# Designing an antibody Fv against primosomal replication protein N

The target, primosomal replication protein N from Betaproteobacteria: MLDGELVELDTLRYTPAGVARIALKIRHTSTQQEAGVERKVQCDIPALALGVAAKQASEMQVGQRVRVEGFLAQRSLRITQLVLHINNIILG

The starting antibody Fv: VH: DVQLVESGGGLVQPGGSRKLSCSASGFTFSDYAMHWVRQAPEKGLEWVAYIISTGTVKYYADTVKGRFTISRDDPKNTLFLQMTSLRSEDTAMYYCVRLPDPDDDDFNSFWGQGTTLTVSS VL: DIVMTQATSSVPVTPGESVSISCRSSKSLRDVFGDNNLYWFLQRPGQSPQLLIYRASDRASGVPDRFSGSGSGTAFTLTISRLEAEDVGVYYCMQNIGPIYTFGAGTKLELK

Modelled complex:
Amino acid sequence: MLDGELVELDTLRYTPAGVARIALKIRHTSTQQEAGVERKVQCDIPALALGVAAKQASEMQVGQRVRVEGFLAQRSLRITQLVLHINNIILG
Amino acid sequence: DVQLVESGGGLVQPGGSRKLSCSASGFTFSDYAMHWVRQAPEKGLEWVAYIISTGTVKYYADTVKGRFTISRDDPKNTLFLQMTSLRSEDTAMYYCVRLPDPDDDDFNSFWGQGTTLTVSS
Amino acid sequence: DIVMTQATSSVPVTPGESVSISCRSSKSLRDVFGDNNLYWFLQRPGQSPQLLIYRASDRASGVPDRFSGSGSGTAFTLTISRLEAEDVGVYYCMQNIGPIYTFGAGTKLELK
Repeated sequence: MLDGELVELDTLRYTPAGVARIALKIRHTSTQQEAGVERKVQCDIPALALGVAAKQASEMQVGQRVRVEGFLAQRSLRITQLVLHINNIILG
Repeated sequence: DVQLVESGGGLVQPGGSRKLSCSASGFTFSDYAMHWVRQAPEKGLEWVAYIISTGTVKYYADTVKGRFTISRDDPKNTLFLQMTSLRSEDTAMYYCVRLPDPDDDDFNSFWGQGTTLTVSS
Repeated sequence: DIVMTQATSSVPVTPGESVSISCRSSKSLRDVFGDNNLYWFLQRPGQSPQLLIYRASDRASGVPDRFSGSGSGTAFTLTISRLEAEDVGVYYCMQNIGPIYTFGAGTKLELK
């Protein structure tokens, strides 16, 4: 769903419940149409992976290209910052 | 009314072993990661170890890795630090601590009064 | 390991003055979300440490507004405005960007 370059990768950590957790940032670059005008866009998207996806992401390196599937939601129940919550992440 | 009470310190010979305990009350102990932090006489704070709430993940400072084991008994609200191969540089006040945990959006900190370990011939 | 450096070990102070305490880290403490994982603790004489500041600039509950934190990345400052006699003690910075935690060596504020 989203393609990009892995530009930041935090340390693998664990929630109190023992679930693996890692934060990462994905640089997306594309060409889009906005109001009939072609626009080159780049955005750095903060993302969070849990469980298997977190362990897979932890084996990657900054600079690699990734494909991710996920959804936008708040970082947590208390923190209203929107982040990409990753269901699946693979190289390429 | 959070309370953390350490015990088990005292005088130990070099190469010896000691197990420190910490009794917790005033919060749901099983929900929180717990830490040990030490302070040698007239010195600064040194982080020693932590254990997540499920007990399945533990981290140690390099200065104690391989010699110290952190553990918890959640039904008894108790944190432990098993220390072996003790050295004179392990002489310190040992604090049982709940430190801020961004993985849990927890930005509180609670410290016990400490228990003193002295490693000396 | 991330090294936390507090270059000044002791600062003589007078009540009513403003004082700043510096902390540097060997690596950026800013996480992916933009939070600086930097904390300030105060240990008053004969007491256990207490948390003053989290996320570099947010005051912990019950901490007076004369304590303020600033900085980002690798360089951080705790500023105490209108210092009171009860503010003497040792100030420590701490990082927890992970996986392990480390403290600075401490900066002692002493009355002149």

The site lay mainly on the target's strands and adjoining loops. The heavy chain (HC) met Y14, P16 and A17 through CDR-H2, while its acidic CDR-H3 faced R13, R21, S76 and I79. The light chain (LC) set CDR-L1 against a patch around A23, P46 and L48, and CDR-L3 beside T11 and R13.

Antibody residues are labelled HC or LC and numbered sequentially along each chain; unlabelled residues belong to the target. Each design was built from and compared with the best so far, called the reference. All structures and outcomes are model predictions, untested by experiment.

## CDR-L1 and the CDR3 loops

The first design changed LC V to G at position 32, and the predicted effect was negative. Valine had packed against D10, A23, L24, K25 and P46, with backbone hydrogen bonds to D10 and K25. Glycine kept only the bond to D10, and neighboring LC F33 lost some packing. A few new HC contacts apparently could not make up for the missing side chain.

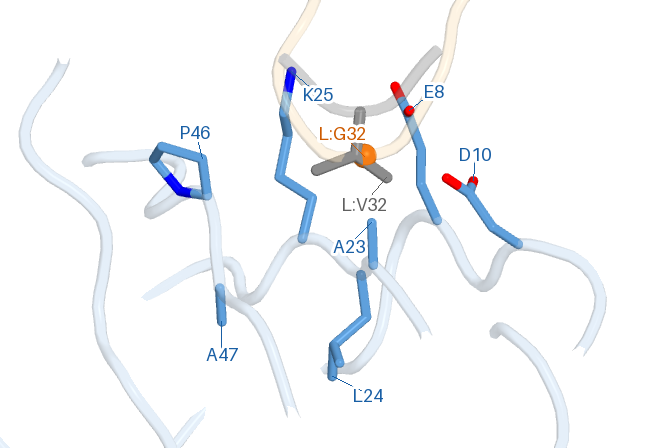
LC V to G at position 32 near D10, A23, K25 and P46, with the old side chain gray, the new one orange and target residues blue. Each close-up shows one of several predicted models, with close polar atoms joined by dashes; only those that persist from model to model count as bonds in the text.

Mutating LC P to T at position 99 left predicted binding about the same. Proline had rested on T11, whereas threonine only grazed T11 and L12, suggesting that this packing mattered little. The reference stayed.

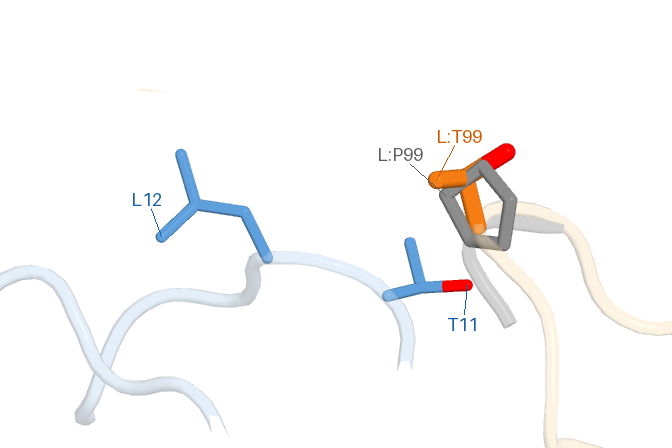
LC P to T at position 99, beside T11 and L12.

A design combining HC D to N at position 105 with LC N to L at position 96 was expected to be a weaker binder. HC 105 lost its hydrogen bond to S76 and its packing on I79, LC 96 lost its backbone hydrogen bond to R13, and HC D104 left P16. Either mutation could have been responsible.

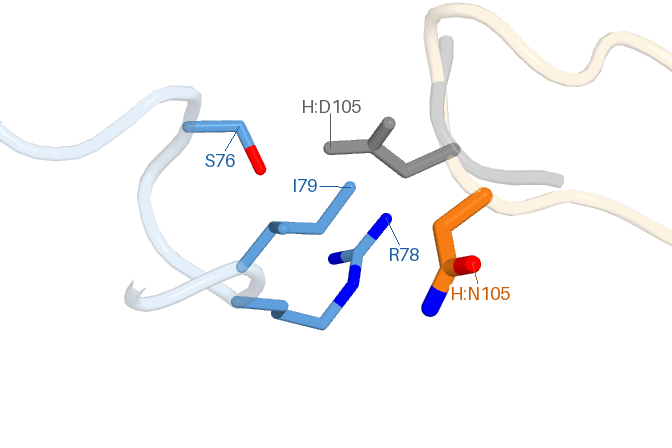
HC D to N at position 105, with S76, R78 and I79.

Together, LC F to N at position 33 and LC N to F at position 96 were predicted to weaken binding greatly. The model could no longer place the antibody reliably. LC F33 had packed against A23, P46, L48, R75, Q81 and V83, a largely nonpolar surface that a small amide would probably cover poorly, though the second mutation may also have contributed.

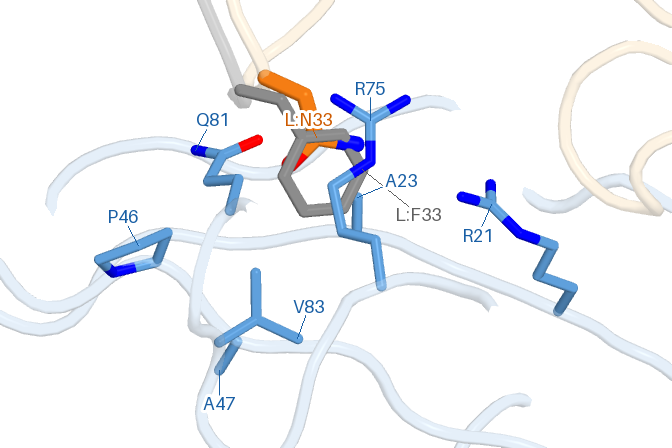
LC F to N at position 33, among A23, P46, R75, Q81 and V83.

For LC F to L at position 33 alone, the predicted effect was negative. Leucine retained packing on A23, L48 and R75 and the backbone hydrogen bond to Q81, but no longer packed on P46, Q81 or V83. LC V32 also lost P46, and LC D31 came near the like-charged D10. Hydrophobicity alone seemed insufficient without the ring's breadth.

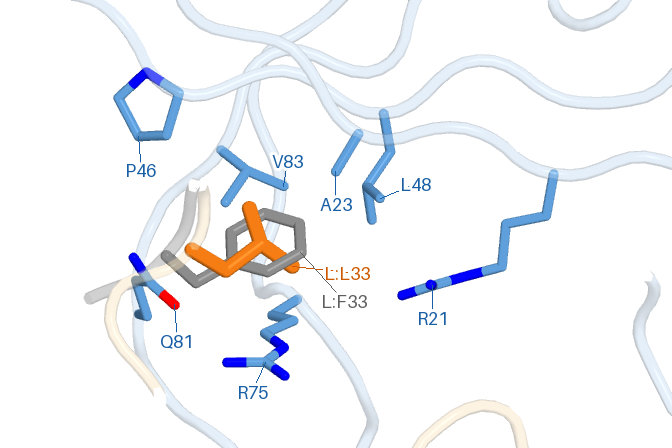
LC F to L at position 33, with A23, P46, L48, R75, Q81 and V83.

## Around the R13 to A17 segment

Changing HC A to N at position 33 made little predicted difference. Asparagine reached P16, where alanine had made no steady contact, but the mutation was not kept.

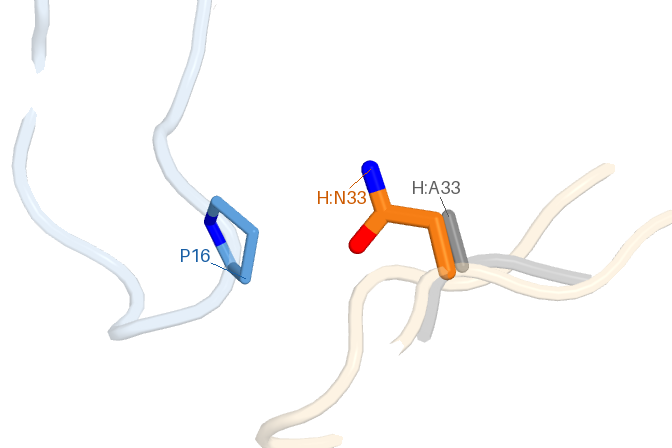
HC A to N at position 33, next to P16.

LC I to L at position 97 was likewise predicted to be neutral and was set aside. The hydrogen bond to R13 survived, plausibly because it came from the backbone, although HC D105 lost its packing on I79.

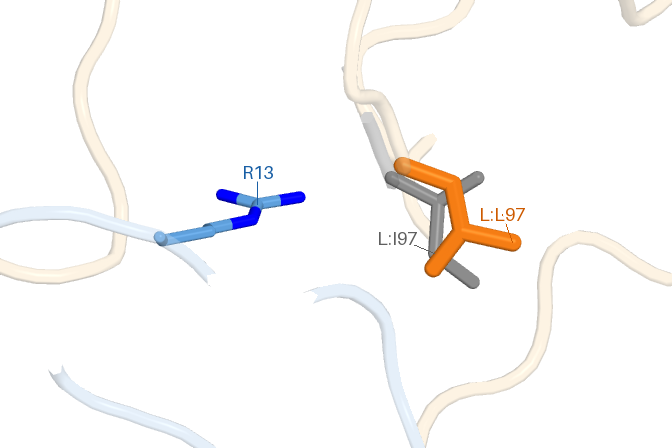
LC I to L at position 97, beside R13.

With HC Y to L at position 59, expected binding hardly moved, and the reference stood. Tyrosine had only brushed L12 and Y14, so little was apparently at stake. Leucine made no steady contact, and HC D103 lost its packing on R13.

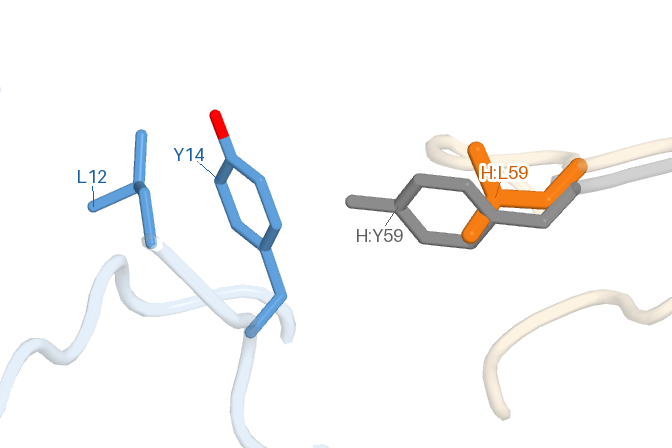
HC Y to L at position 59, near L12 and Y14.

The mutation HC T to S at position 54 was predicted to strengthen binding, and this design became the reference. Both residues packed on A17 and formed a backbone-to-backbone hydrogen bond with P16. Removing a methyl group may have eased the fit, but the unchanged contacts did not explain the gain.

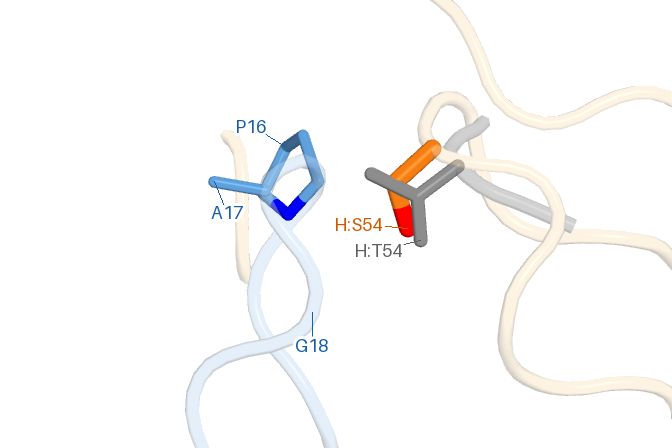
HC T to S at position 54, against P16, A17 and G18.

## The CDR3 loops and CDR-L1 revisited

Pairing HC D to Q at position 105 with LC V to K at position 32 gave a strongly negative predicted effect. No dependable binding pose emerged. Lysine put a long, charged chain where valine had packed beside K25, and glutamine replaced the aspartate that bonded to S76. Both were plausible causes.

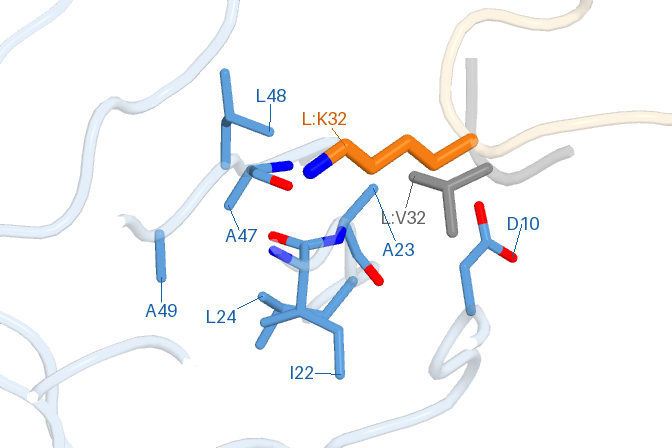
LC V to K at position 32, laid onto the earlier design's pose near D10, A23, L24 and L48.

The design carrying LC G to R at position 98 was expected to be a stronger binder and became the reference. Like glycine, arginine made only marginal contact with T11 and R13. It may have steadied the loop, since glycine is unusually flexible, but the contacts offered no explanation.

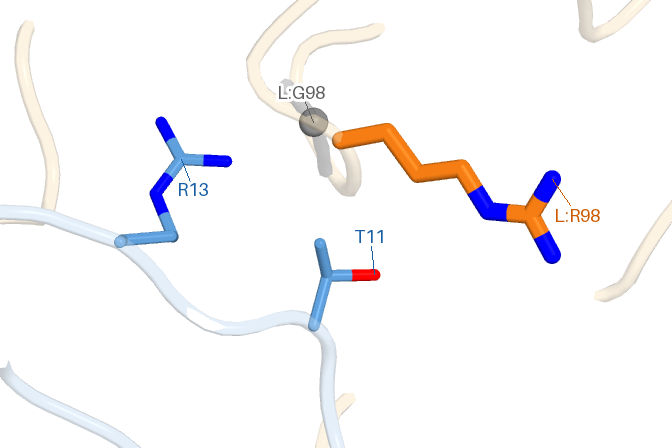
LC G to R at position 98, near T11 and R13.

HC D to E at position 105, together with LC N to M at position 96, was predicted to weaken binding. The longer acid packed on I79 but lost the hydrogen bond to S76, while LC 96 lost its backbone bond to R13. HC D103 also stopped packing on R13, and LC R98 replaced LC P99 against T11.

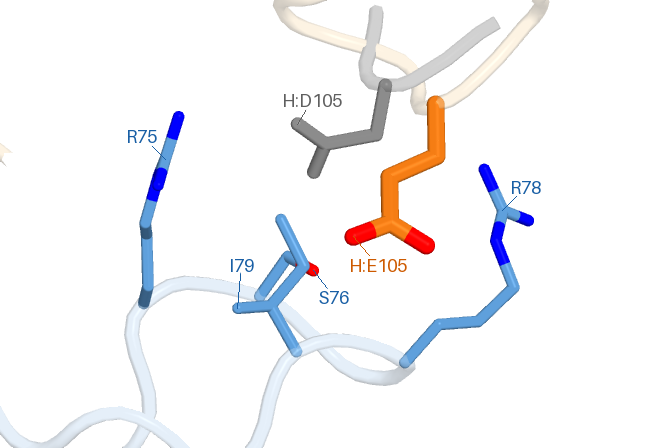
HC D to E at position 105, with R75, S76, R78 and I79.

On its own, LC N to M at position 96 also had a negative predicted effect. The bond to R13 was again lost, and the same exchange occurred at T11, so the preceding result need not have involved HC 105. Leucine at LC 96 had lost that bond too, suggesting that asparagine helped hold the backbone in position.

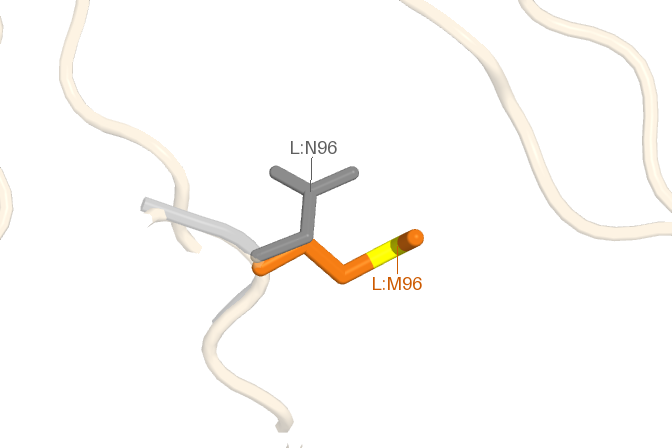
LC N to M at position 96, with no target residue close enough to be drawn.

Combining LC F to Q at position 33 with LC R to Y at position 98 was expected to give a much weaker binder. The complex could not be modelled with confidence. Losing the LC F33 ring was a likely contributor, as with asparagine and leucine, but was not separated from losing LC R98.

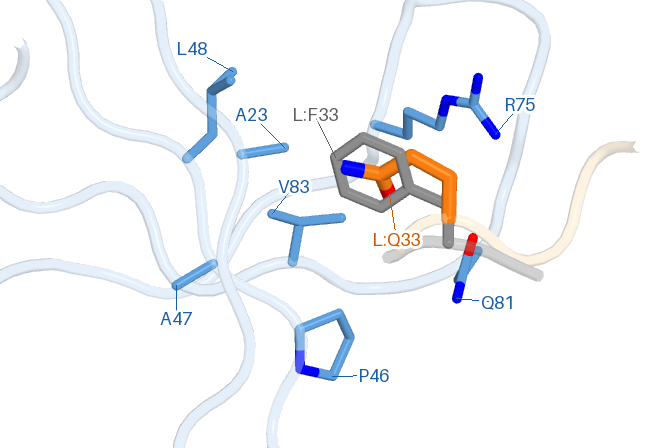
LC F to Q at position 33, among A23, P46, L48, R75, Q81 and V83.

## The P16 and R78 loops and their surroundings

For HC A to N at position 33 with HC S to A at position 53, the predicted effect was positive, and both entered the reference. Serine had hydrogen-bonded to the P16 backbone; alanine did so through its own backbone and kept the packing. HC N33 only skimmed P16. Elsewhere, HC D105 gained a backbone hydrogen bond to R78, while LC R55 approached the like-charged R75. The earlier neutral result for HC N33 pointed toward HC A53 or the combination, but HC A53 was never tried alone.

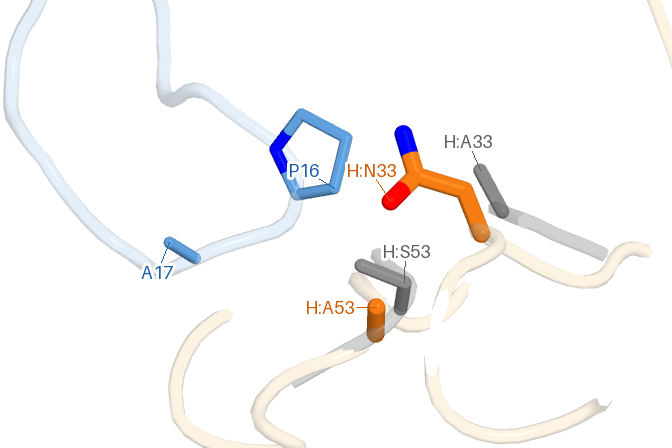
HC S to A at position 53 and HC A to N at position 33, beside P16 and A17.

Changing HC D to L at position 106 left predicted binding essentially unchanged, so aspartate stayed. Neither side chain did more than graze R78. The bond from HC D105 to R78 disappeared, as did the close approach of LC R55 to R75, perhaps offsetting each other.

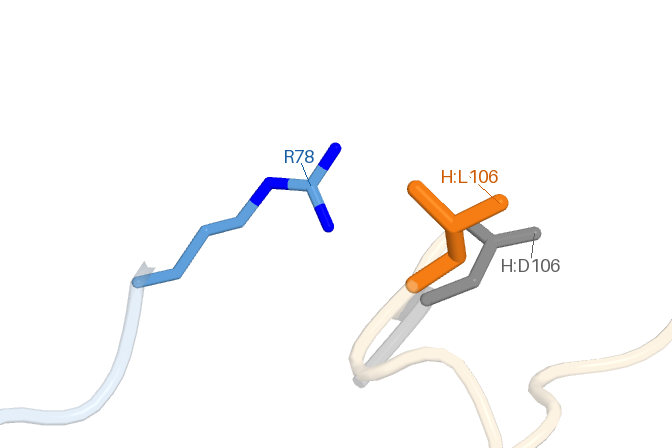
HC D to L at position 106, near R78.

A design with HC Y to I at position 59 and LC R to Y at position 98 was predicted to weaken binding. In this reference, LC R98 made a backbone hydrogen bond to R13, which tyrosine lost. The backbone bonds from HC A53 to P16 and HC D105 to R78 also went, although LC I97 gained one to T11. HC 59 gave up only a faint contact with Y14 and had tolerated leucine, making LC 98 the likelier, though unproven, cause.

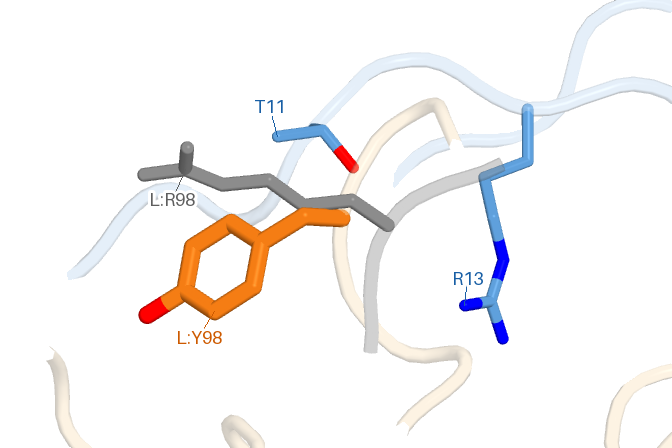
LC R to Y at position 98, with T11 and R13.

## What the target wants from a binder

The best design carried HC N33, HC A53, HC S54 and LC R98. It had a confidently modelled interface and was expected to be a much stronger binder than the starting Fv.

Its sequence: VH: DVQLVESGGGLVQPGGSRKLSCSASGFTFSDYNMHWVRQAPEKGLEWVAYIIASGTVKYYADTVKGRFTISRDDPKNTLFLQMTSLRSEDTAMYYCVRLPDPDDDDFNSFWGQGTTLTVSS VL: DIVMTQATSSVPVTPGESVSISCRSSKSLRDVFGDNNLYWFLQRPGQSPQLLIYRASDRASGVPDRFSGSGSGTAFTLTISRLEAEDVGVYYCMQNIRPIYTFGAGTKLELK

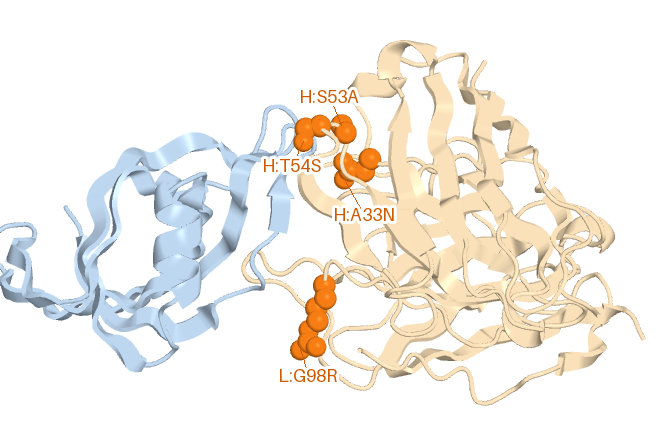
The final complex, with the target pale blue, the antibody pale orange and side chains that differ from the start as orange spheres.

The predictions favored a compact hydrophobic side chain at LC 32 and a broad aromatic ring at LC 33, covering the patch around A23, P46 and L48. Beside P16 and A17, they favored small residues at HC 53 and 54 that bonded through their backbones. Along R13, they favored asparagine at LC 96 and arginine at LC 98, within a run of backbone hydrogen bonds.

Acids complemented the target's arginines: HC D103 paired with R13 and R21, and LC D35 with R75, though neither was mutated. Aspartate at HC 105 was the cautious choice beside S76, since its replacements were never tried alone.

HC 59, HC 106, LC 97 and LC 99 each tolerated a substitution. The predictions argued against shrinking LC 32 or 33 and against hydrophobic replacements at LC 96. Less conclusively, because the evidence came from paired mutations, they also disfavored polar or charged side chains on the hydrophobic patch.